# Recognizing a strand surface on 5-hydroxyisourate hydrolase

This site on 5-hydroxyisourate hydrolase from the Burkholderia cepacia complex poses a mixed chemical problem. Long, charged arginines lie among small nonpolar residues and exposed backbone, and a binder must accommodate them side by side.

Target sequence: MTGISTHLLDVTSGKPIVGVRIELFDLDARPPVLVARAASNADGRNDAPMMSGDLARSGTFELRFHLGAYFTAPDALLDVVAVRFTVTDPAQHYHVPLLCTPWYASVYRGS

Starting antibody Fv: VH: QVQLQESGPGLVKPSETLSLTCTVSGFSLSSYFSHWVRQAPGKGLEWLGVIYGEVVPEYNTPFTSRLTISVDTSKNQFSLKLSSVTAADTAVYYCAREEGVFLFHWGQGTLVTVSS VL: EIVLTQSPDFQSVTPKEKVTITCRASQSVGYQLHWYQQKPDQSPKLLIKHASTLVSGIPSRFSGSGSGTDFTLTINSLEAEDAATYYCQQNYSDPWTFGQGTKLEIK

Predicted complex (target, then binder):
């Protein structure tokens, strides 16, 4: 399985984050270009992998998570969280989960 | 194969609500961004808005007070409602689905005339 | 919003000749400028994505160039079936916008 996936989790509640817009940019293009987008589903995931199959390639990419539309509290800190990462082997699947609250975000490569 | 088909009344009276439905097949509305675009007779294309599953839709600025886009996943349909229409809203209305962030898949379009 | 201005609005052209259509953005859109063809009574059809990438199945006589604010669609040997209206479109920022269109007719 190729492509890029994510999983958004609200650390405070332990529940998935639903309905967050996710954009994928190719940063090897100058200026960067939008190459895929999704929104988190009921499980906090994108349904279809981004940049999968014949579209899979190595390079520098950036995921942008539009948390501001989800965390609408007046004192929320985070609006857009951007995660730059490298795909070195496009035959692999890259899972990039996001753990967040309105004031904190953490990202890692999952399995 | 991906297919989209617009349906709804072809004639709407001024001040009433224009209501259209796009019926889709070959994909899940919960997995793709789906758009409404219109084209007044003899004029260019005008983007109206987009929806993804049951996420809050995004609308073109002039339409934010009049336009509602919604999804019924059980019927494989998404809908457009445009309130308080005038003759300026007479157009061919298209539904479209994104492919790799591009409007690649289009319906055939349906003409809606706003007239007394 | 980003306004896309095409030139010319209309052009009558002879088959086999080269045609150039321009699109100017009111602010930079990087490479996020795409070209569509619309024949009479048909839906728009994507021709070129990201300024210069030809969509699979589109004839090689079509090409695109540019970045930032100035973009060009070129048809290098016009065919009769190329009579249509051509639109540029940006997805750099919401709302997505189209140019006003360029209508090509065959002499």

All structures and binding effects described here are computed predictions, not measurements. Numbering is sequential along each chain. Binder residues are marked VH or VL, and unmarked residues belong to the target.

## Leucine in place of VH Glu98, tyrosine in place of VH Val101

These CDR-H3 swaps are predicted to be strongly unfavorable for binding. In the parent, meaning the best design so far, VH Glu98 forms a salt bridge with Arg37, and VH Val101 lies along the strand from Leu34 to Arg37. The variant cannot be placed reliably, so lost charge pairing and crowding by the ring are only plausible causes.

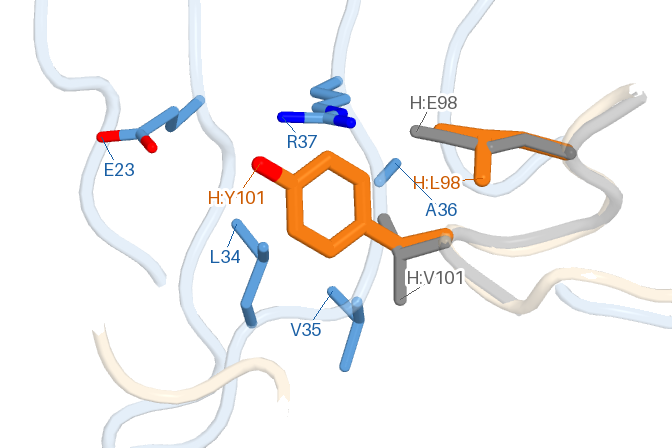
VH Leu98 and VH Tyr101 are overlaid on the parent's pose near Leu34 to Arg37, with old side chains gray, new ones orange and target residues blue. Only one of the repeated predictions is pictured each time, with dashes for its possible hydrogen bonds; the discussion ignores those that don't recur across predictions.

## Glutamine in place of VH Glu58, isoleucine in place of VH Val101

With these swaps, the modelled binder falls far below the parent and has no dependable pose. Glutamine removes the charge that pairs VH Glu58 with Arg21, while isoleucine enlarges the side chain facing the strand. Either could be responsible.

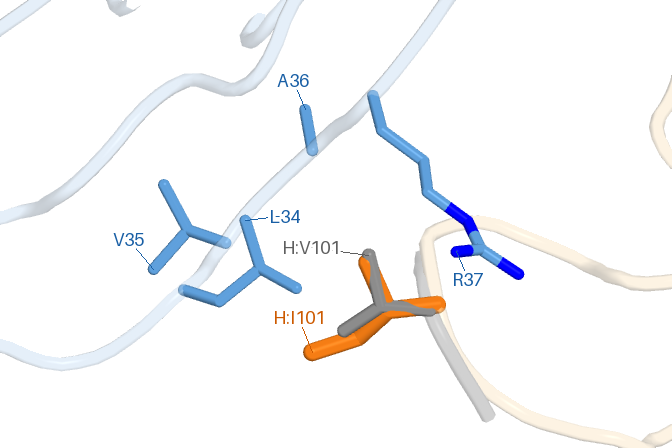
Isoleucine in place of VH Val101 is shown with Leu34 to Arg37.

## Tyrosine in place of VH Val55

It would seem that this CDR-H2 swap leaves predicted affinity much lower. The valine rests against Gly19, where the absence of a side chain allows a close approach. The variant's position is uncertain, but a phenol ring probably needs more room than is available.

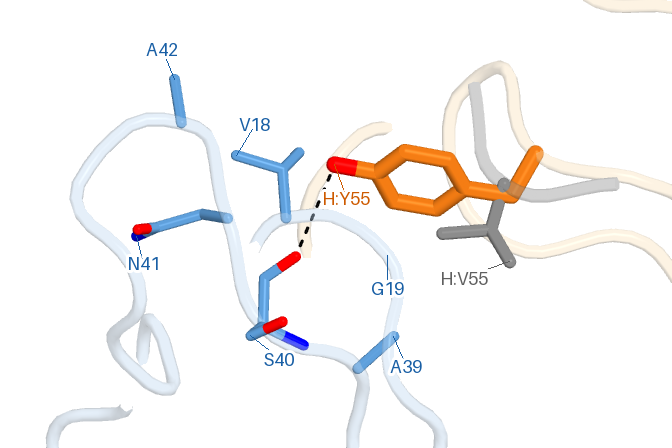
Tyrosine in place of VH Val55 is shown with Val18, Gly19 and Ala39 to Ala42.

## Aspartate in place of VH Gly100, proline in place of VL Asn91

This pair is computed to be highly unfavorable for binding. The original residues only graze Val35 and Leu34, respectively, and no trustworthy complex emerges after the swaps. Aspartate may bring charge too near a nonpolar surface, or proline may distort CDR-L3.

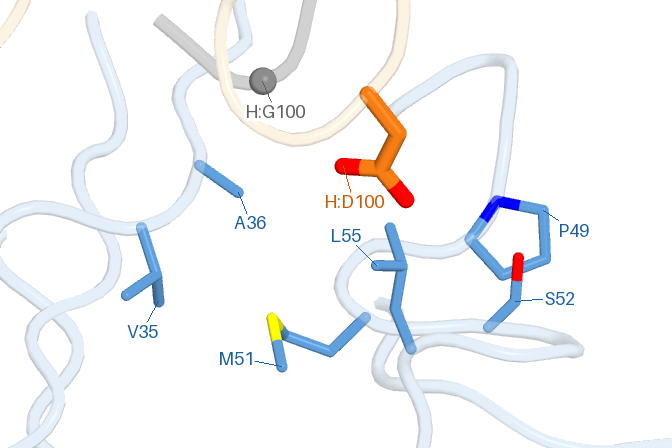
Aspartate in place of VH Gly100 is shown with Val35, Ala36 and Leu55.

## Tyrosine in place of VH Glu98, methionine in place of VH Val101

Carrying these swaps, the binder is predicted to underperform the parent badly. Arg37 again loses its acidic partner, and a longer side chain replaces the valine along the strand. With the pose unresolved, the effects of charge and size remain entangled.

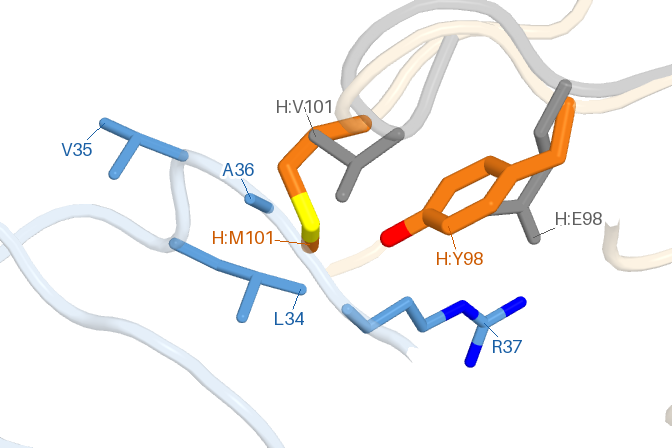
VH Tyr98 and VH Met101 are overlaid on the parent's pose beside Leu34 to Arg37.

## Phenylalanine in place of VH Glu58

This swap appears to leave computed affinity far lower. Phenylalanine cannot reproduce the salt bridge to Arg21, and no reliable binding mode is found. The step isolates this position as sensitive, whether to lost charge, aromatic bulk or both.

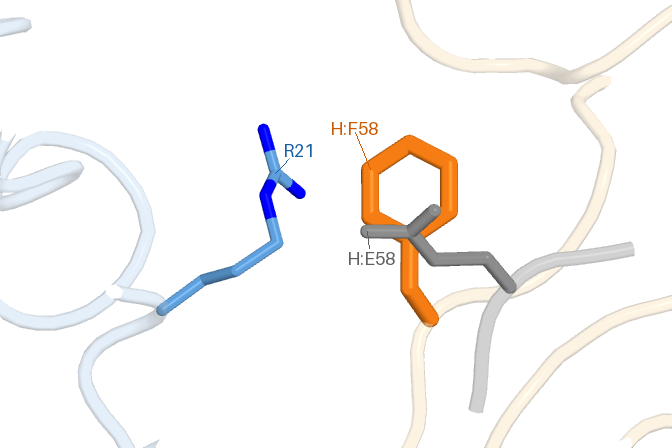
Phenylalanine in place of VH Glu58 is shown with Arg21.

## Tyrosine in place of VH Ser30, alanine in place of VH Glu98

Together these swaps are predicted to be very unfavorable for binding. The serine only brushes Asp47, whereas the glutamate pairs with Arg37; the variant's contacts are uncertain. Suspicion falls on the missing acid, although the new ring may contribute.

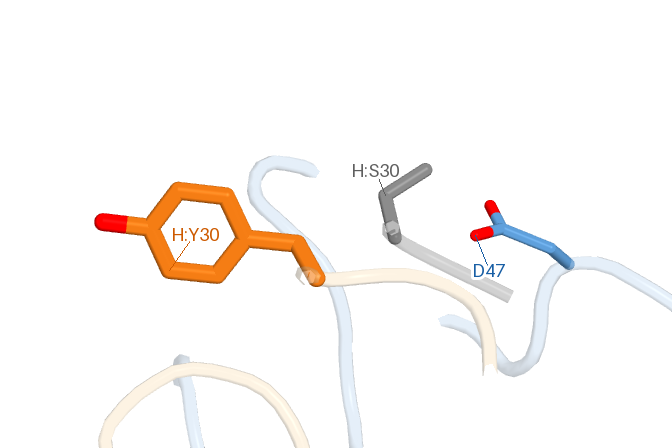
Tyrosine in place of VH Ser30 is shown with Asp47.

## Methionine in place of VH Tyr52

With methionine here, the modelled binder roughly matches the parent. It covers Ala38 and Ala39 as tyrosine does, but lacks the hydrogen bond to the Ala39 backbone. Elsewhere, VH Glu98 gains packing against Arg37, and VL His50 loses its hydrogen bond to the Leu34 backbone. Nonpolar coverage of the alanines seems sufficient. The starting design remains the parent.

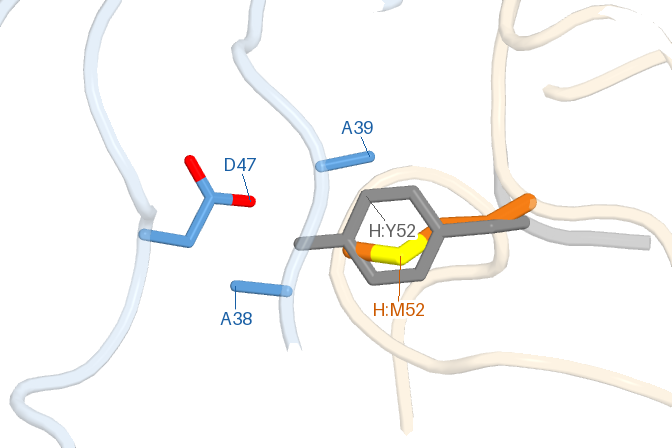
Methionine in place of VH Tyr52 is shown with Ala38, Ala39 and Asp47.

## Phenylalanine in place of VH Tyr52

It would seem that phenylalanine leaves predicted affinity higher. It too covers Ala38 and Ala39 without the hydrogen bond, and VH Glu98 again settles against Arg37, but VL His50 now keeps its backbone bond. The ring may preserve the fit while avoiding the cost of stripping water from a hydroxyl. This variant becomes the parent.

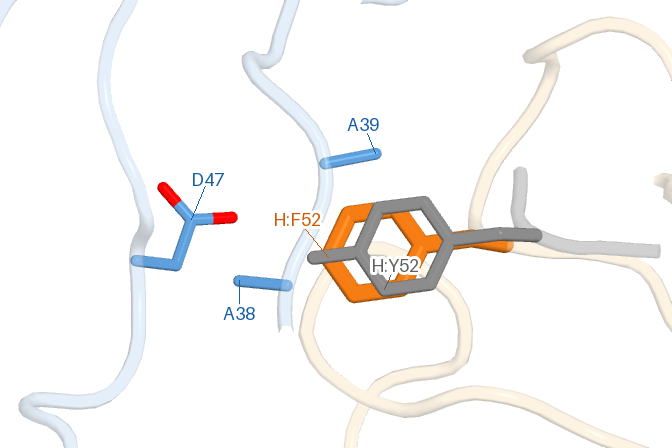
Phenylalanine in place of VH Tyr52 is shown with Ala38, Ala39 and Asp47.

## Leucine in place of VH Val56, aspartate in place of VL Gly30

This combination is computed to be favorable for binding. Leucine reaches Gly19, where valine has no lasting contact, and aspartate rests against Pro31, which glycine only skims. VH Ser31 loses its hydrogen bond to Asp47. The added packing plausibly outweighs that loss, though neither swap can be credited alone. Both carry forward.

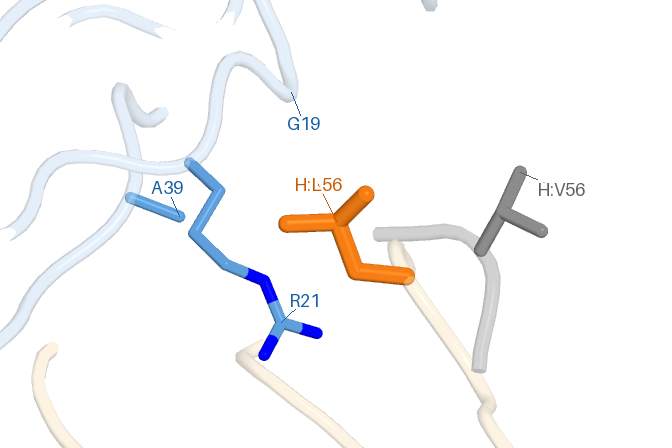
Leucine in place of VH Val56 is shown with Gly19, Arg21 and Ala39.

## Aspartate in place of VH Glu58

With aspartate here, the binder is predicted to underperform the parent. The salt bridge to Arg21 disappears, and no persistent contact replaces it. Aspartate keeps the charge but is a methylene shorter, which suggests a problem of reach. Glutamate stays.

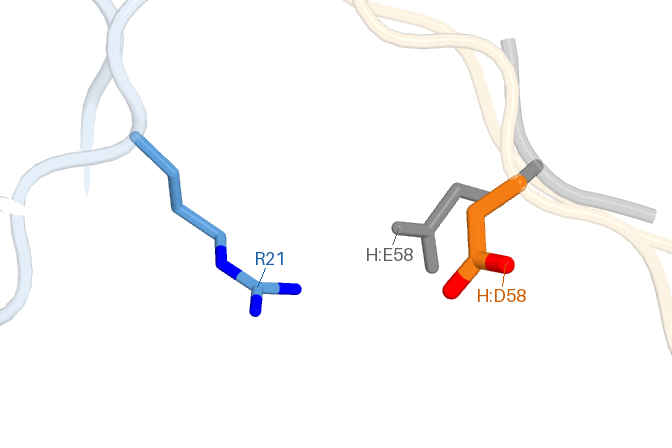
Aspartate in place of VH Glu58 is shown with Arg21.

## Asparagine in place of VH Ser31, leucine in place of VL Tyr31

These swaps appear to raise computed affinity. Asparagine lies against Ala48, whereas serine makes only glancing contact with Asp47 and Ala48. Leucine retains tyrosine's contacts with Pro31 and Val33, so that nonpolar patch apparently needs no aromatic ring. Their separate contributions are unknown, and both enter the parent.

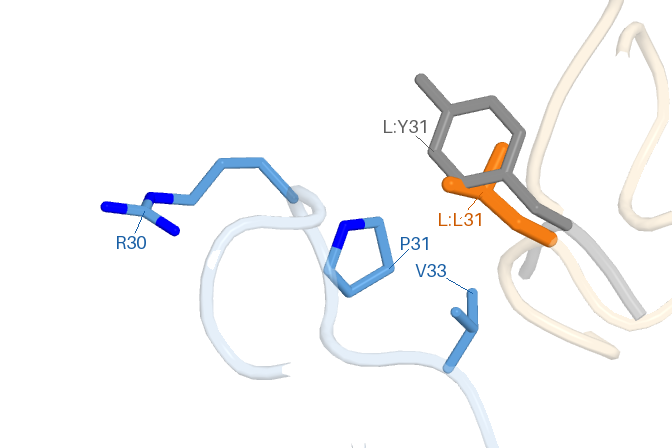
Leucine in place of VL Tyr31 is shown with Arg30, Pro31 and Val33.

## Glutamine in place of VH Val101, isoleucine in place of VL His50

This pair is predicted to be severely unfavorable for binding. In the parent, histidine touches Val33 and hydrogen-bonds to the Leu34 backbone, a bond that isoleucine's side chain cannot make. Glutamine brings a polar amide to valine's largely nonpolar seat on the strand. Either could explain the lack of a credible pose, and neither is kept.

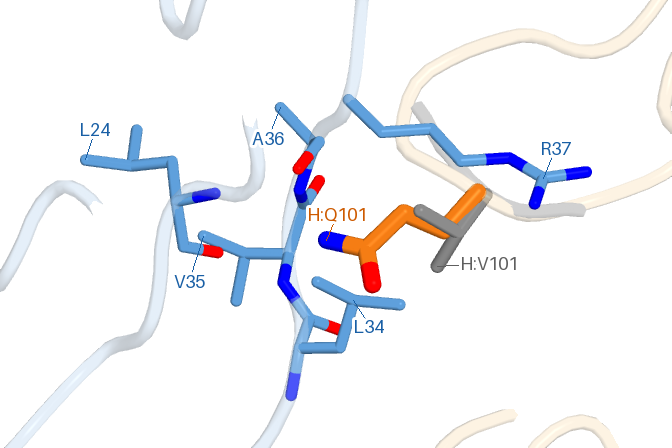
Glutamine in place of VH Val101 is overlaid on the parent's pose near Leu34 to Arg37.

## Aspartate in place of VH Glu58, proline in place of VH Val101

With both swaps, the modelled binder about equals the parent. The salt bridge to Arg21 dwindles to a faint contact, and VH Leu56 loses its packing against that arginine. Proline holds Leu34 and Val35 but gives up Ala36 and Arg37. Since aspartate alone is unfavorable in the earlier prediction, proline may compensate by stiffening the loop; the contacts do not explain the result. The parent is unchanged.

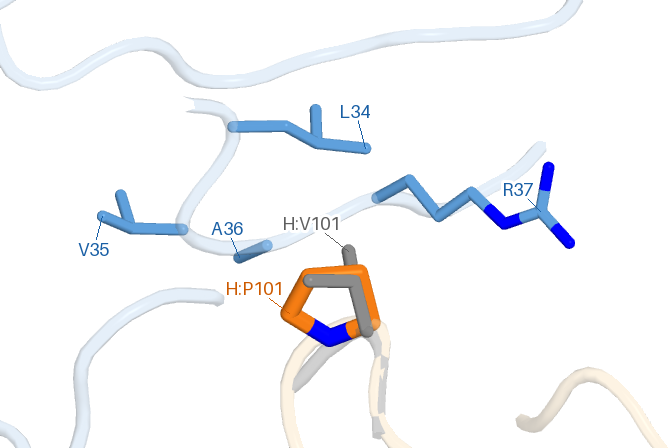
Proline in place of VH Val101 is shown with Leu34 to Arg37.

## Alanine in place of VH Gly100

It would seem that alanine leaves predicted affinity about where it was. Like glycine, it skims Val35, Ala36 and Arg37, adding only a slight touch on Leu55. A methyl apparently fits without benefit, and glycine is retained.

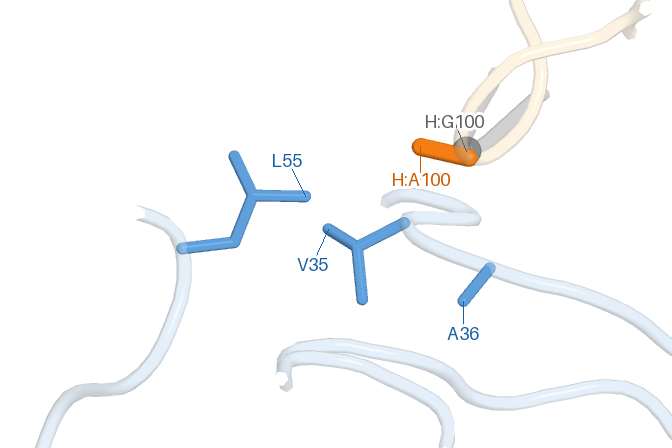
Alanine in place of VH Gly100 is shown with Val35, Ala36 and Leu55.

## The resulting design and what the site asks of it

The best design combines VH Asn31, VH Phe52, VH Leu56, VL Asp30 and VL Leu31. It is predicted to bind far better than the start, and its interface is modelled with confidence.

Final sequence: VH: QVQLQESGPGLVKPSETLSLTCTVSGFSLSNYFSHWVRQAPGKGLEWLGVIFGEVLPEYNTPFTSRLTISVDTSKNQFSLKLSSVTAADTAVYYCAREEGVFLFHWGQGTLVTVSS VL: EIVLTQSPDFQSVTPKEKVTITCRASQSVDLQLHWYQQKPDQSPKLLIKHASTLVSGIPSRFSGSGSGTDFTLTINSLEAEDAATYYCQQNYSDPWTFGQGTKLEIK

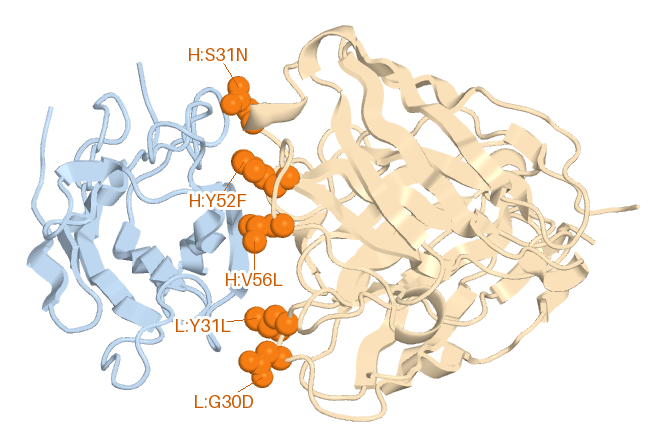
The final complex shows the target in pale blue and the binder in pale orange, with changed side chains as orange spheres.

The predictions favor acids that reach the arginines: VH Glu98 for Arg37, and VH Glu58 for Arg21. The untested VL Asp94 also pairs with Arg21, while VH Phe33 and VL Trp96, likewise unvaried, lie against Arg37.

Around these charges they favor fitted nonpolar side chains: VH Phe52 over Ala38 and Ala39, compact VH Val55 and longer VH Leu56 at Gly19, VH Val101 along the strand, and VL Leu31 on Pro31 and Val33. VL Gln32 and VL His50 supply hydrogen bonds to the Leu34 backbone, and VH Asn31 and VL Asp30 add packing on the target's loops.

The clearest things to avoid are tyrosine at VH 55 and phenylalanine or a lone aspartate swap at VH 58. Paired swaps also caution, less conclusively, against removing the acid at VH 98 or enlarging the side chain at VH 101.